The target is ubiquinone biosynthesis protein COQ4 from Lacibacter.

Target sequence: MIQLLKKLRSNILVLLTHTVALPVLKIVRRKKKFPYSMEQLSALPFETVGNELWQLLNAHSIRLLPYYERHDIKHVVLDYPFTDEGEVSLQFFMLANGRVSFPVLATVIYGLVTMPEYYSSFRNAYQRGKEASDLSSLDWFAIMQQPLAEVRYQYSLAK

Starting binder sequence: SEEVLKELESEIEQLEFVEEIVEDLKARAEKELAELEANHPGGDEEDEAERRYYLSLIAFYAALLAELRELRAEIEKMKAEEEAQ

A model of the two together, with the target as the first chain:
Amino acid sequence: MIQLLKKLRSNILVLLTHTVALPVLKIVRRKKKFPYSMEQLSALPFETVGNELWQLLNAHSIRLLPYYERHDIKHVVLDYPFTDEGEVSLQFFMLANGRVSFPVLATVIYGLVTMPEYYSSFRNAYQRGKEASDLSSLDWFAIMQQPLAEVRYQYSLAK
Amino acid sequence: SEEVLKELESEIEQLEFVEEIVEDLKARAEKELAELEANHPGGDEEDEAERRYYLSLIAFYAALLAELRELRAEIEKMKAEEEAQ
Repeated sequence: MIQLLKKLRSNILVLLTHTVALPVLKIVRRKKKFPYSMEQLSALPFETVGNELWQLLNAHSIRLLPYYERHDIKHVVLDYPFTDEGEVSLQFFMLANGRVSFPVLATVIYGLVTMPEYYSSFRNAYQRGKEASDLSSLDWFAIMQQPLAEVRYQYSLAK
Repeated sequence: SEEVLKELESEIEQLEFVEEIVEDLKARAEKELAELEANHPGGDEEDEAERRYYLSLIAFYAALLAELRELRAEIEKMKAEEEAQ
């Protein structure tokens, strides 16, 4: 453990520096507006993705923030909690499912260096992401009215 | 002695996972380089700079993997010596 952490620390911190220089030309982002208010989510039928999102946010006294909606929806659909372990596990899932972005890489490297007690959780999330259907075609904003169980079935995300 | 074996096994499993992730990151960088070369043969200065970036990154991952594999081999040797007691 200590020897592994020393190795990772000296090398992975240098690696993080290299990932910051990732070519900007590969990062193209246009932010769509999320079409639902908190009130509209609360009014959606029970067990839909949107209503489950409202329940999750309300339980943590969190408001839906602009530009973070997709992230919060992923917590609901993929079933990772709003904890440090859950946040990092979510990104290991996304890495395995095919997402290579700076936030994913930075979070994965951070988890490897700082959270060795959770490696089994991260490995489980990584493996689950490899086995799941490709989520790159999923329009996260368009599924709010769908039953959560049906979305999970469609993408092989059964618990 | 059984407690030592369990710790050594845990460290091996941790190293195997880290190696798997670094191998994945290296493969992604290799794929990006291959796509760059396929789409921009004989490219300009920006293409050459991007090519050098991916080559440097791939070399770094390869060096890190070599270090991790050596460490795991040392721990596997320690485990084998403990089992021989």

All structures and outcomes here are computed predictions, with no laboratory measurement behind them.

Trial 1: what do the binder mutations E11V and Y53R do?

Prediction: Binding is expected to stay about the same. E11 loses its hydrogen bond to the backbone of target M1, and position 53 lets go of target H18 and L22. The binder shifts, and new contacts with target M1 and V100 may compensate. The starting design stays.

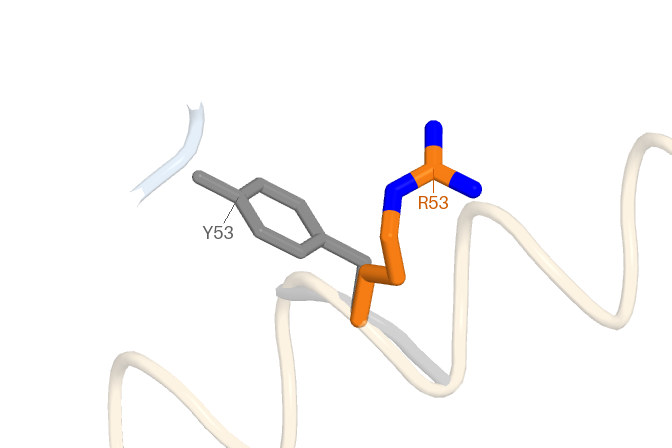
Y53R, with the old binder overlaid on the new pose: old side chains are gray, new ones orange and target residues blue, though none is near enough to draw here. Dashes in these pictures mark polar contacts in a single prediction; the text follows the consensus of the predictions, so the two can differ.

Trial 2: what about E50R with F60T?

Prediction: The pair is predicted to boost binding, and both mutations are kept. On the binder's second helix, position 50 gives up a salt bridge to target K26. F60 lay against target N11, V14 and L15, while the smaller threonine touches only V14. These lost contacts do not explain the gain.

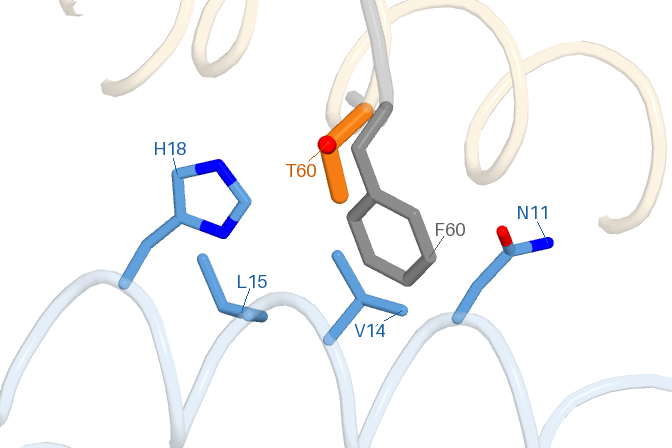
F60T beside target N11, V14, L15 and H18.

Trial 3: what happens with E20D?

Prediction: It is predicted to weaken binding and is dropped. E20, on the first helix, forms a hydrogen bond with target Q127 and a salt bridge with K130. Aspartate keeps the charge but holds neither partner, probably because it is one carbon shorter.

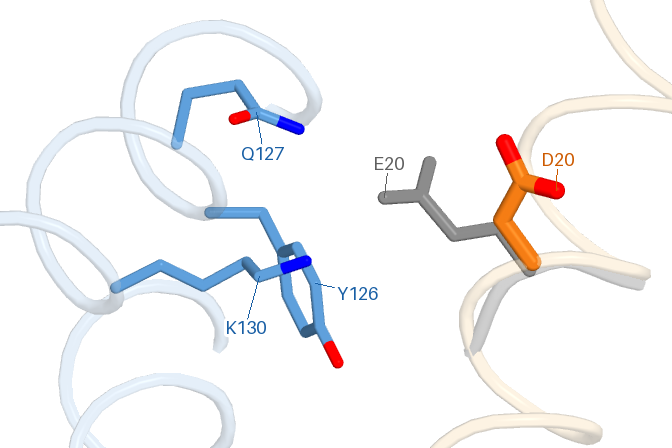
E20D beside target Y126, Q127 and K130.

Trial 4: how does L15I fare?

Prediction: Predicted binding hardly moves, so leucine stays. It rests against target L4, a contact isoleucine does not maintain, which suggests this touch contributes little.

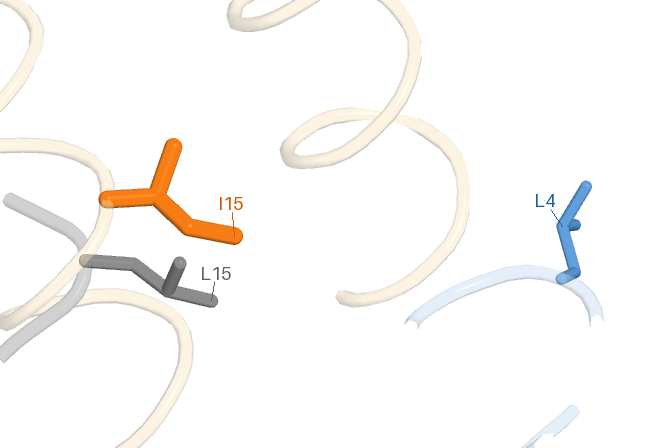
L15I beside target L4.

Trial 5: what does A63S do?

Prediction: No real change in binding is expected, and alanine stays. It only grazes target N11, whereas serine makes a hydrogen bond there. The new bond may merely replace one with water.

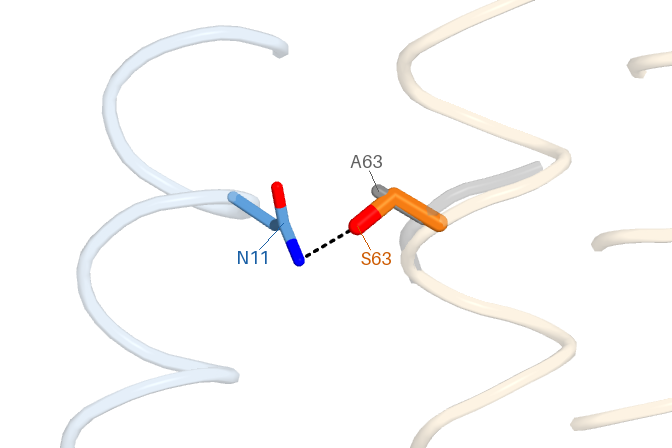
A63S beside target N11.

Trial 6: what follows from V18L and R28L?

Prediction: This is a predicted loss, and both are dropped. Binder V18 sits against target L112, and R28 hydrogen-bonds to the backbone of target L95 and A96. Leucine cannot make those bonds, and it changes the shape at 18. The variant cannot be placed reliably, so either mutation could be responsible.

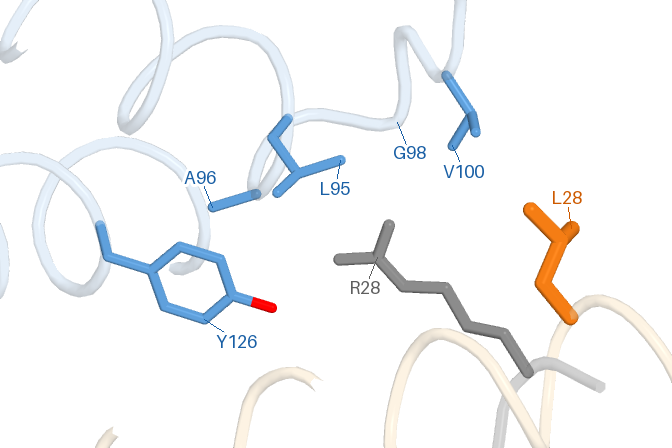
R28L beside target L95, A96, V100 and Y126.

Trial 7: what about E13Y, F17I, I21M and S56H?

Prediction: The set is predicted to diminish binding sharply and is discarded. Binder F17 and I21 share target F92 and Y126, with F17 also reaching F122 and R123. E13 skims target R123, and S56 hydrogen-bonds to target H18. Disturbing the aromatic patch is a plausible cause, but the new arrangement is uncertain.

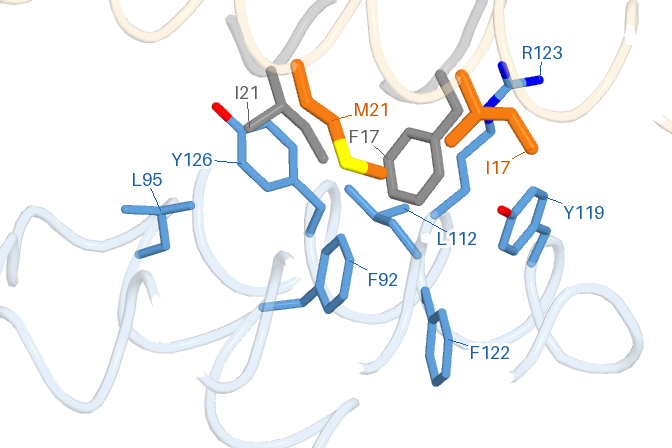
F17I and I21M among target F92, F122, R123 and Y126.

Trial 8: how do E13M, E20D, I21F and L64M fare?

Prediction: A large loss is predicted, with no dependable pose, and none is kept. E20D was already unfavorable alone. Phenylalanine at 21 may also crowd target F92 and Y126, while the methionines replace E13 near target R123 and L64 against target L8 and N11.

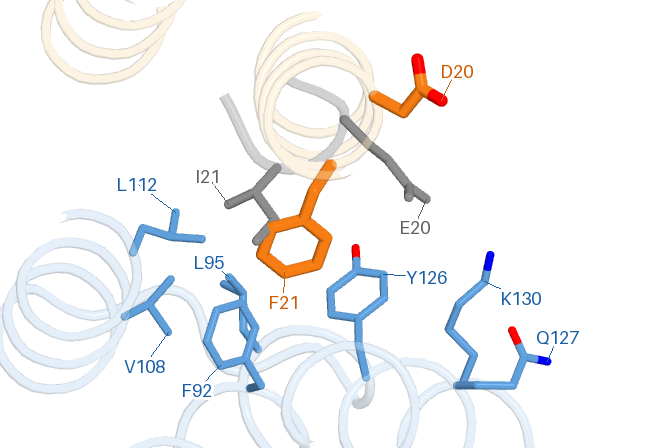
I21F and E20D beside target F92, Y126, Q127 and K130.

Trial 9: what do E20F and S56T do?

Prediction: Together they are predicted to weaken binding greatly, so both are dropped. Phenylalanine cannot reproduce E20's polar links to target Q127 and K130. Threonine keeps a hydroxyl but adds a methyl where S56 meets target H18. The docking is too uncertain to separate these effects.

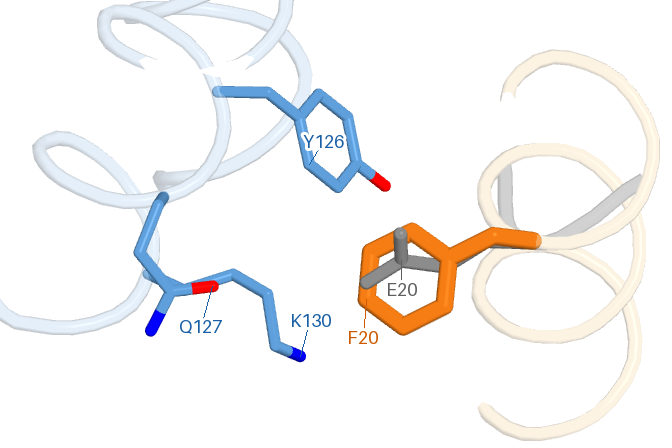
E20F beside target Y126, Q127 and K130.

Trial 10: what happens with F17Y, E20N, L64N and E70L?

Prediction: Predicted binding falls steeply, and the set is discarded. Tyrosine brings a hydroxyl to the target's aromatic patch. The asparagines remove the charge facing target K130 and the hydrophobic chain against target L8, while E70 only brushed target K7. With no settled pose, the cause remains open.

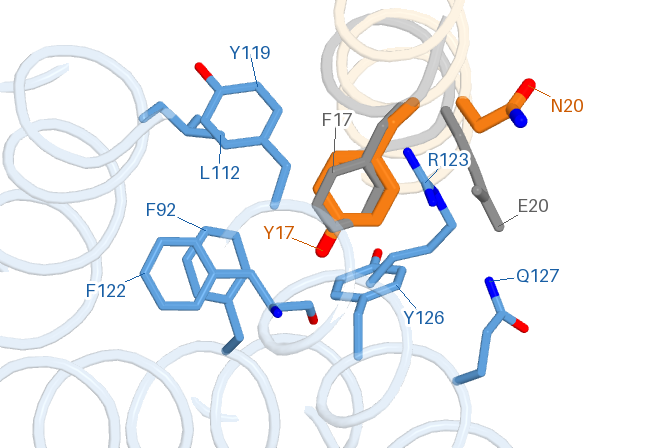
F17Y and E20N, overlaid on the earlier pose, near target F92, F122, Y126 and Q127.

Trial 11: what about Q14Y with R28W?

Prediction: They are predicted to strengthen binding, and both join the best design so far. Q14 touched only target Y119. Tyrosine also spreads over target M1, L4, L5, L112 and P116, and hydrogen-bonds to the L112 backbone. W28 trades arginine's backbone bonds for packing against target V100. Covering more hydrophobic surface probably helps, though neither mutation is tested alone.

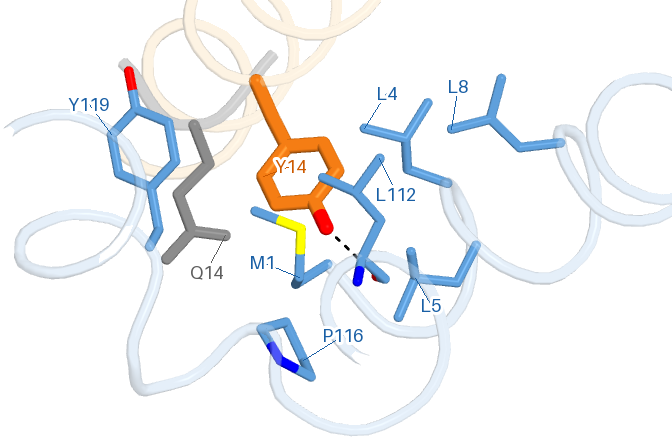
Q14Y among target M1, L4, L5, L112, P116 and Y119.

Trial 12: how do Y14Q, D24L, E46D and Y61F fare?

Prediction: The result is a large predicted loss, and none is kept. The binder gives up the ring at 14, D24's links to target Y126 and K130, and the Y61 hydroxyl that bonds to target T19. E46 had no lasting contact. Several losses may add up, but the variant's placement is unclear.

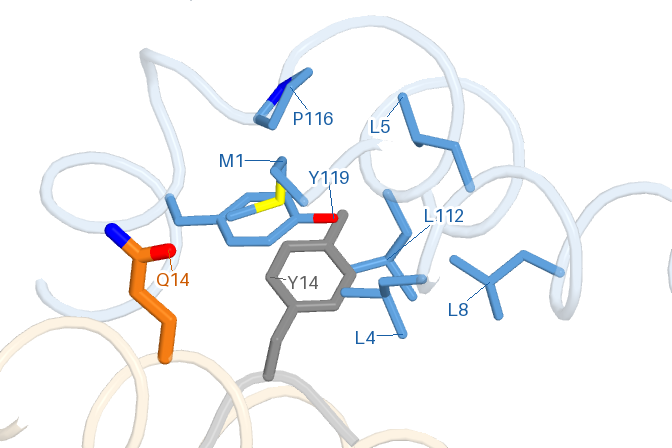
Y14Q among target M1, L4, L5, L112, P116 and Y119.

Trial 13: what does F17A do?

Prediction: It is predicted to diminish binding severely, so phenylalanine stays. Its ring nestles among target F92, L112, Y119, F122, R123 and Y126. Alanine's methyl is too small to fill that space, and no convincing pose remains. This lone mutation points to F17 as an anchor.

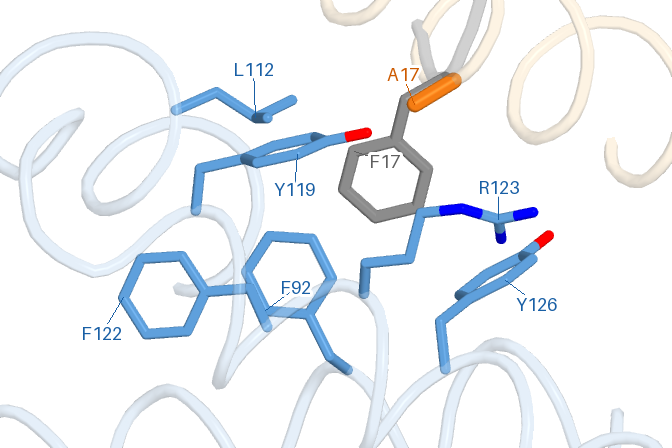
F17A, overlaid on the earlier pose, among target F92, L112, Y119, F122, R123 and Y126.

Trial 14: what follows from E11M, W28V, E46Q and Y61V?

Prediction: Binding is predicted to weaken markedly, and all are dropped. Methionine cannot repeat E11's bond to the target M1 backbone. The valines may fall short of target V100, which W28 touched, and target L15 and T19, which Y61 held. E46 had no steady partner. The modelled complex is too doubtful to confirm this.

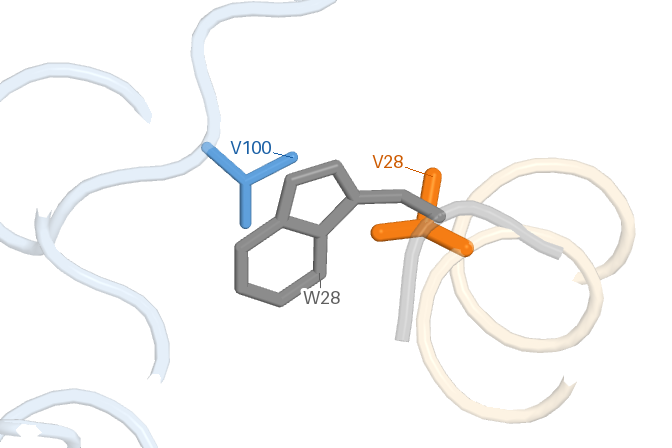
W28V beside target V100.

Trial 15: what happens with E13V?

Prediction: This is a predicted gain, and valine is carried forward. Glutamate barely met target Y119, whereas valine packs against it, probably because a compact nonpolar chain suits the ring. Elsewhere, binder E20 regains its bond to target Q127, and Y14 loses touch with target L5.

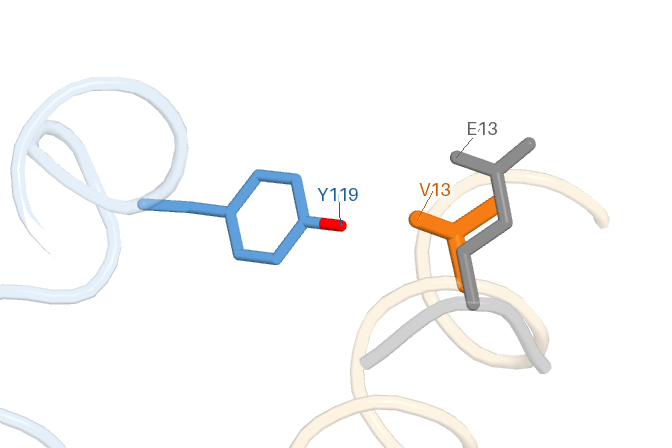
E13V beside target Y119.

Trial 16: what about Y14V with F17H?

Prediction: A steep loss is predicted, and both are discarded. Valine lacks the reach and hydroxyl that Y14 uses around target L112, P116 and Y119. Histidine is smaller and more polar than F17, so it probably suits the aromatic patch poorly. No trustworthy pose emerges.

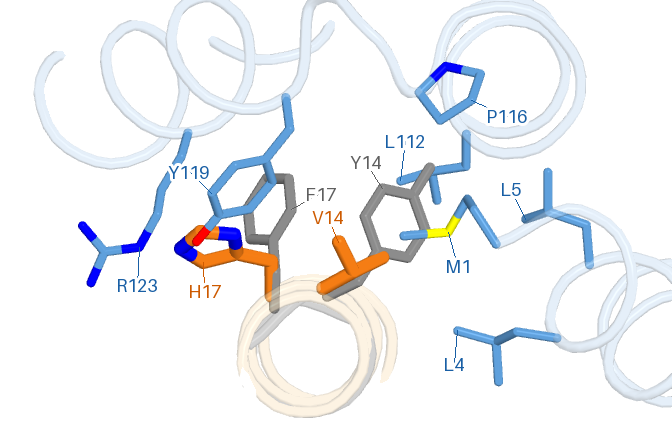
Y14V and F17H, overlaid on the earlier pose, near target L4, L112, P116, Y119 and R123.

Trial 17: how do L8Y, V18I, L64I and E67S fare?

Prediction: The set is predicted to boost binding, and all four are kept. Y8 reaches target I2, where leucine had no partner. V18 only grazed target L112, but I18 packs against it, R9 and L13. Position 64 moves from target N11 and L15 to I12, L15 and L16, and position 67 from brushing N11 to resting on I12. The binder also shifts, with its E7 engaging target I2, Q3 and K6. A closer fit along the target's first helix may explain the gain, which cannot be assigned to one mutation.

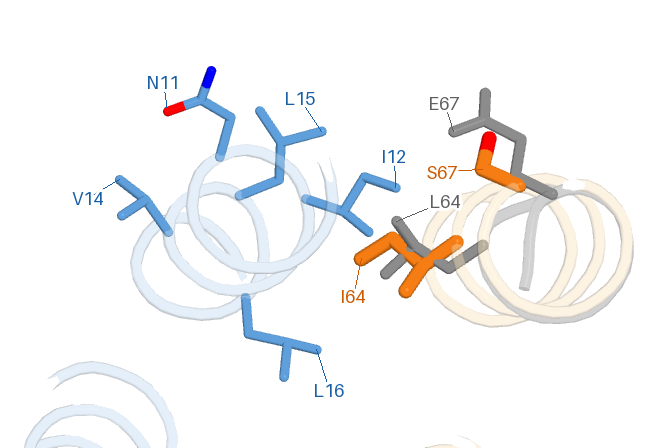
L64I and E67S beside target N11, I12, V14, L15 and L16.

Trial 18: what do F17P and S67D do?

Prediction: They are predicted to weaken binding drastically, and neither is kept. Proline removes the anchoring ring and tends to break helices, while aspartate puts a charge where S67 meets target I12. The pose is unreliable, but the F17A result suggests that losing the ring could be enough.

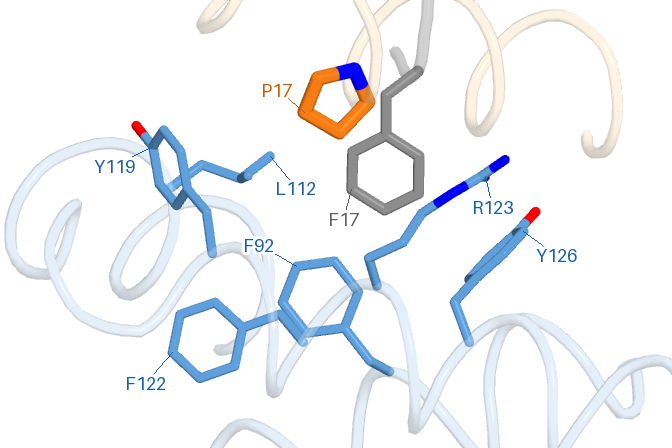
F17P among target F92, L112, Y119, F122, R123 and Y126.

The best design overall comes from trial 17 and carries L8Y, E13V, Q14Y, V18I, R28W, E50R, F60T, L64I and E67S. It is predicted to bind far more strongly than the start, with a confidently modelled interface.

Final binder sequence: SEEVLKEYESEIVYLEFIEEIVEDLKAWAEKELAELEANHPGGDEEDEARRRYYLSLIATYAAILASLRELRAEIEKMKAEEEAQ

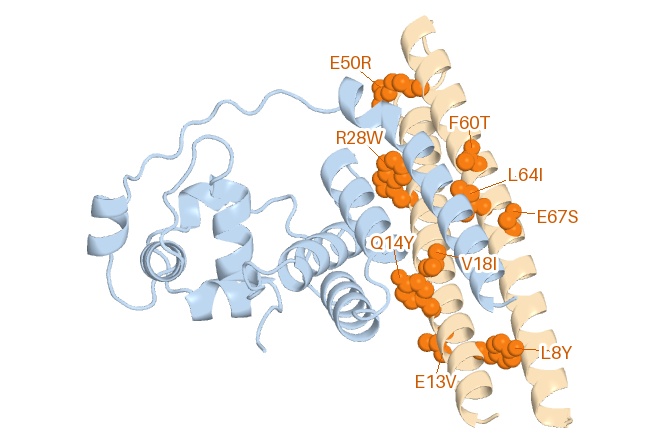
The final complex, with the target pale blue, the binder pale orange and the side chains that differ from the start as orange spheres.

The predictions favor a hydrophobic face edged with polar contacts. On the binder's first helix, the clearest single-mutation evidence supports phenylalanine at 17 in the target's aromatic patch, glutamate at 20 reaching target K130, and valine at 13 against target Y119. Evidence from combined mutations supports tyrosine at 14 by target L112 and P116, isoleucines at 18 and 21, aspartate at 24 by target Y126 and K130, and tryptophan at 28 on target V100.

On the second helix, the favored design sets Y61 and I64 against the target's stretch from I12 to T19, with small uncharged residues at 60 and 67. The predictions argue against shrinking F17 or shortening E20. They also disfavor, less directly, removing E20's charge or the tyrosines at 14 and 61.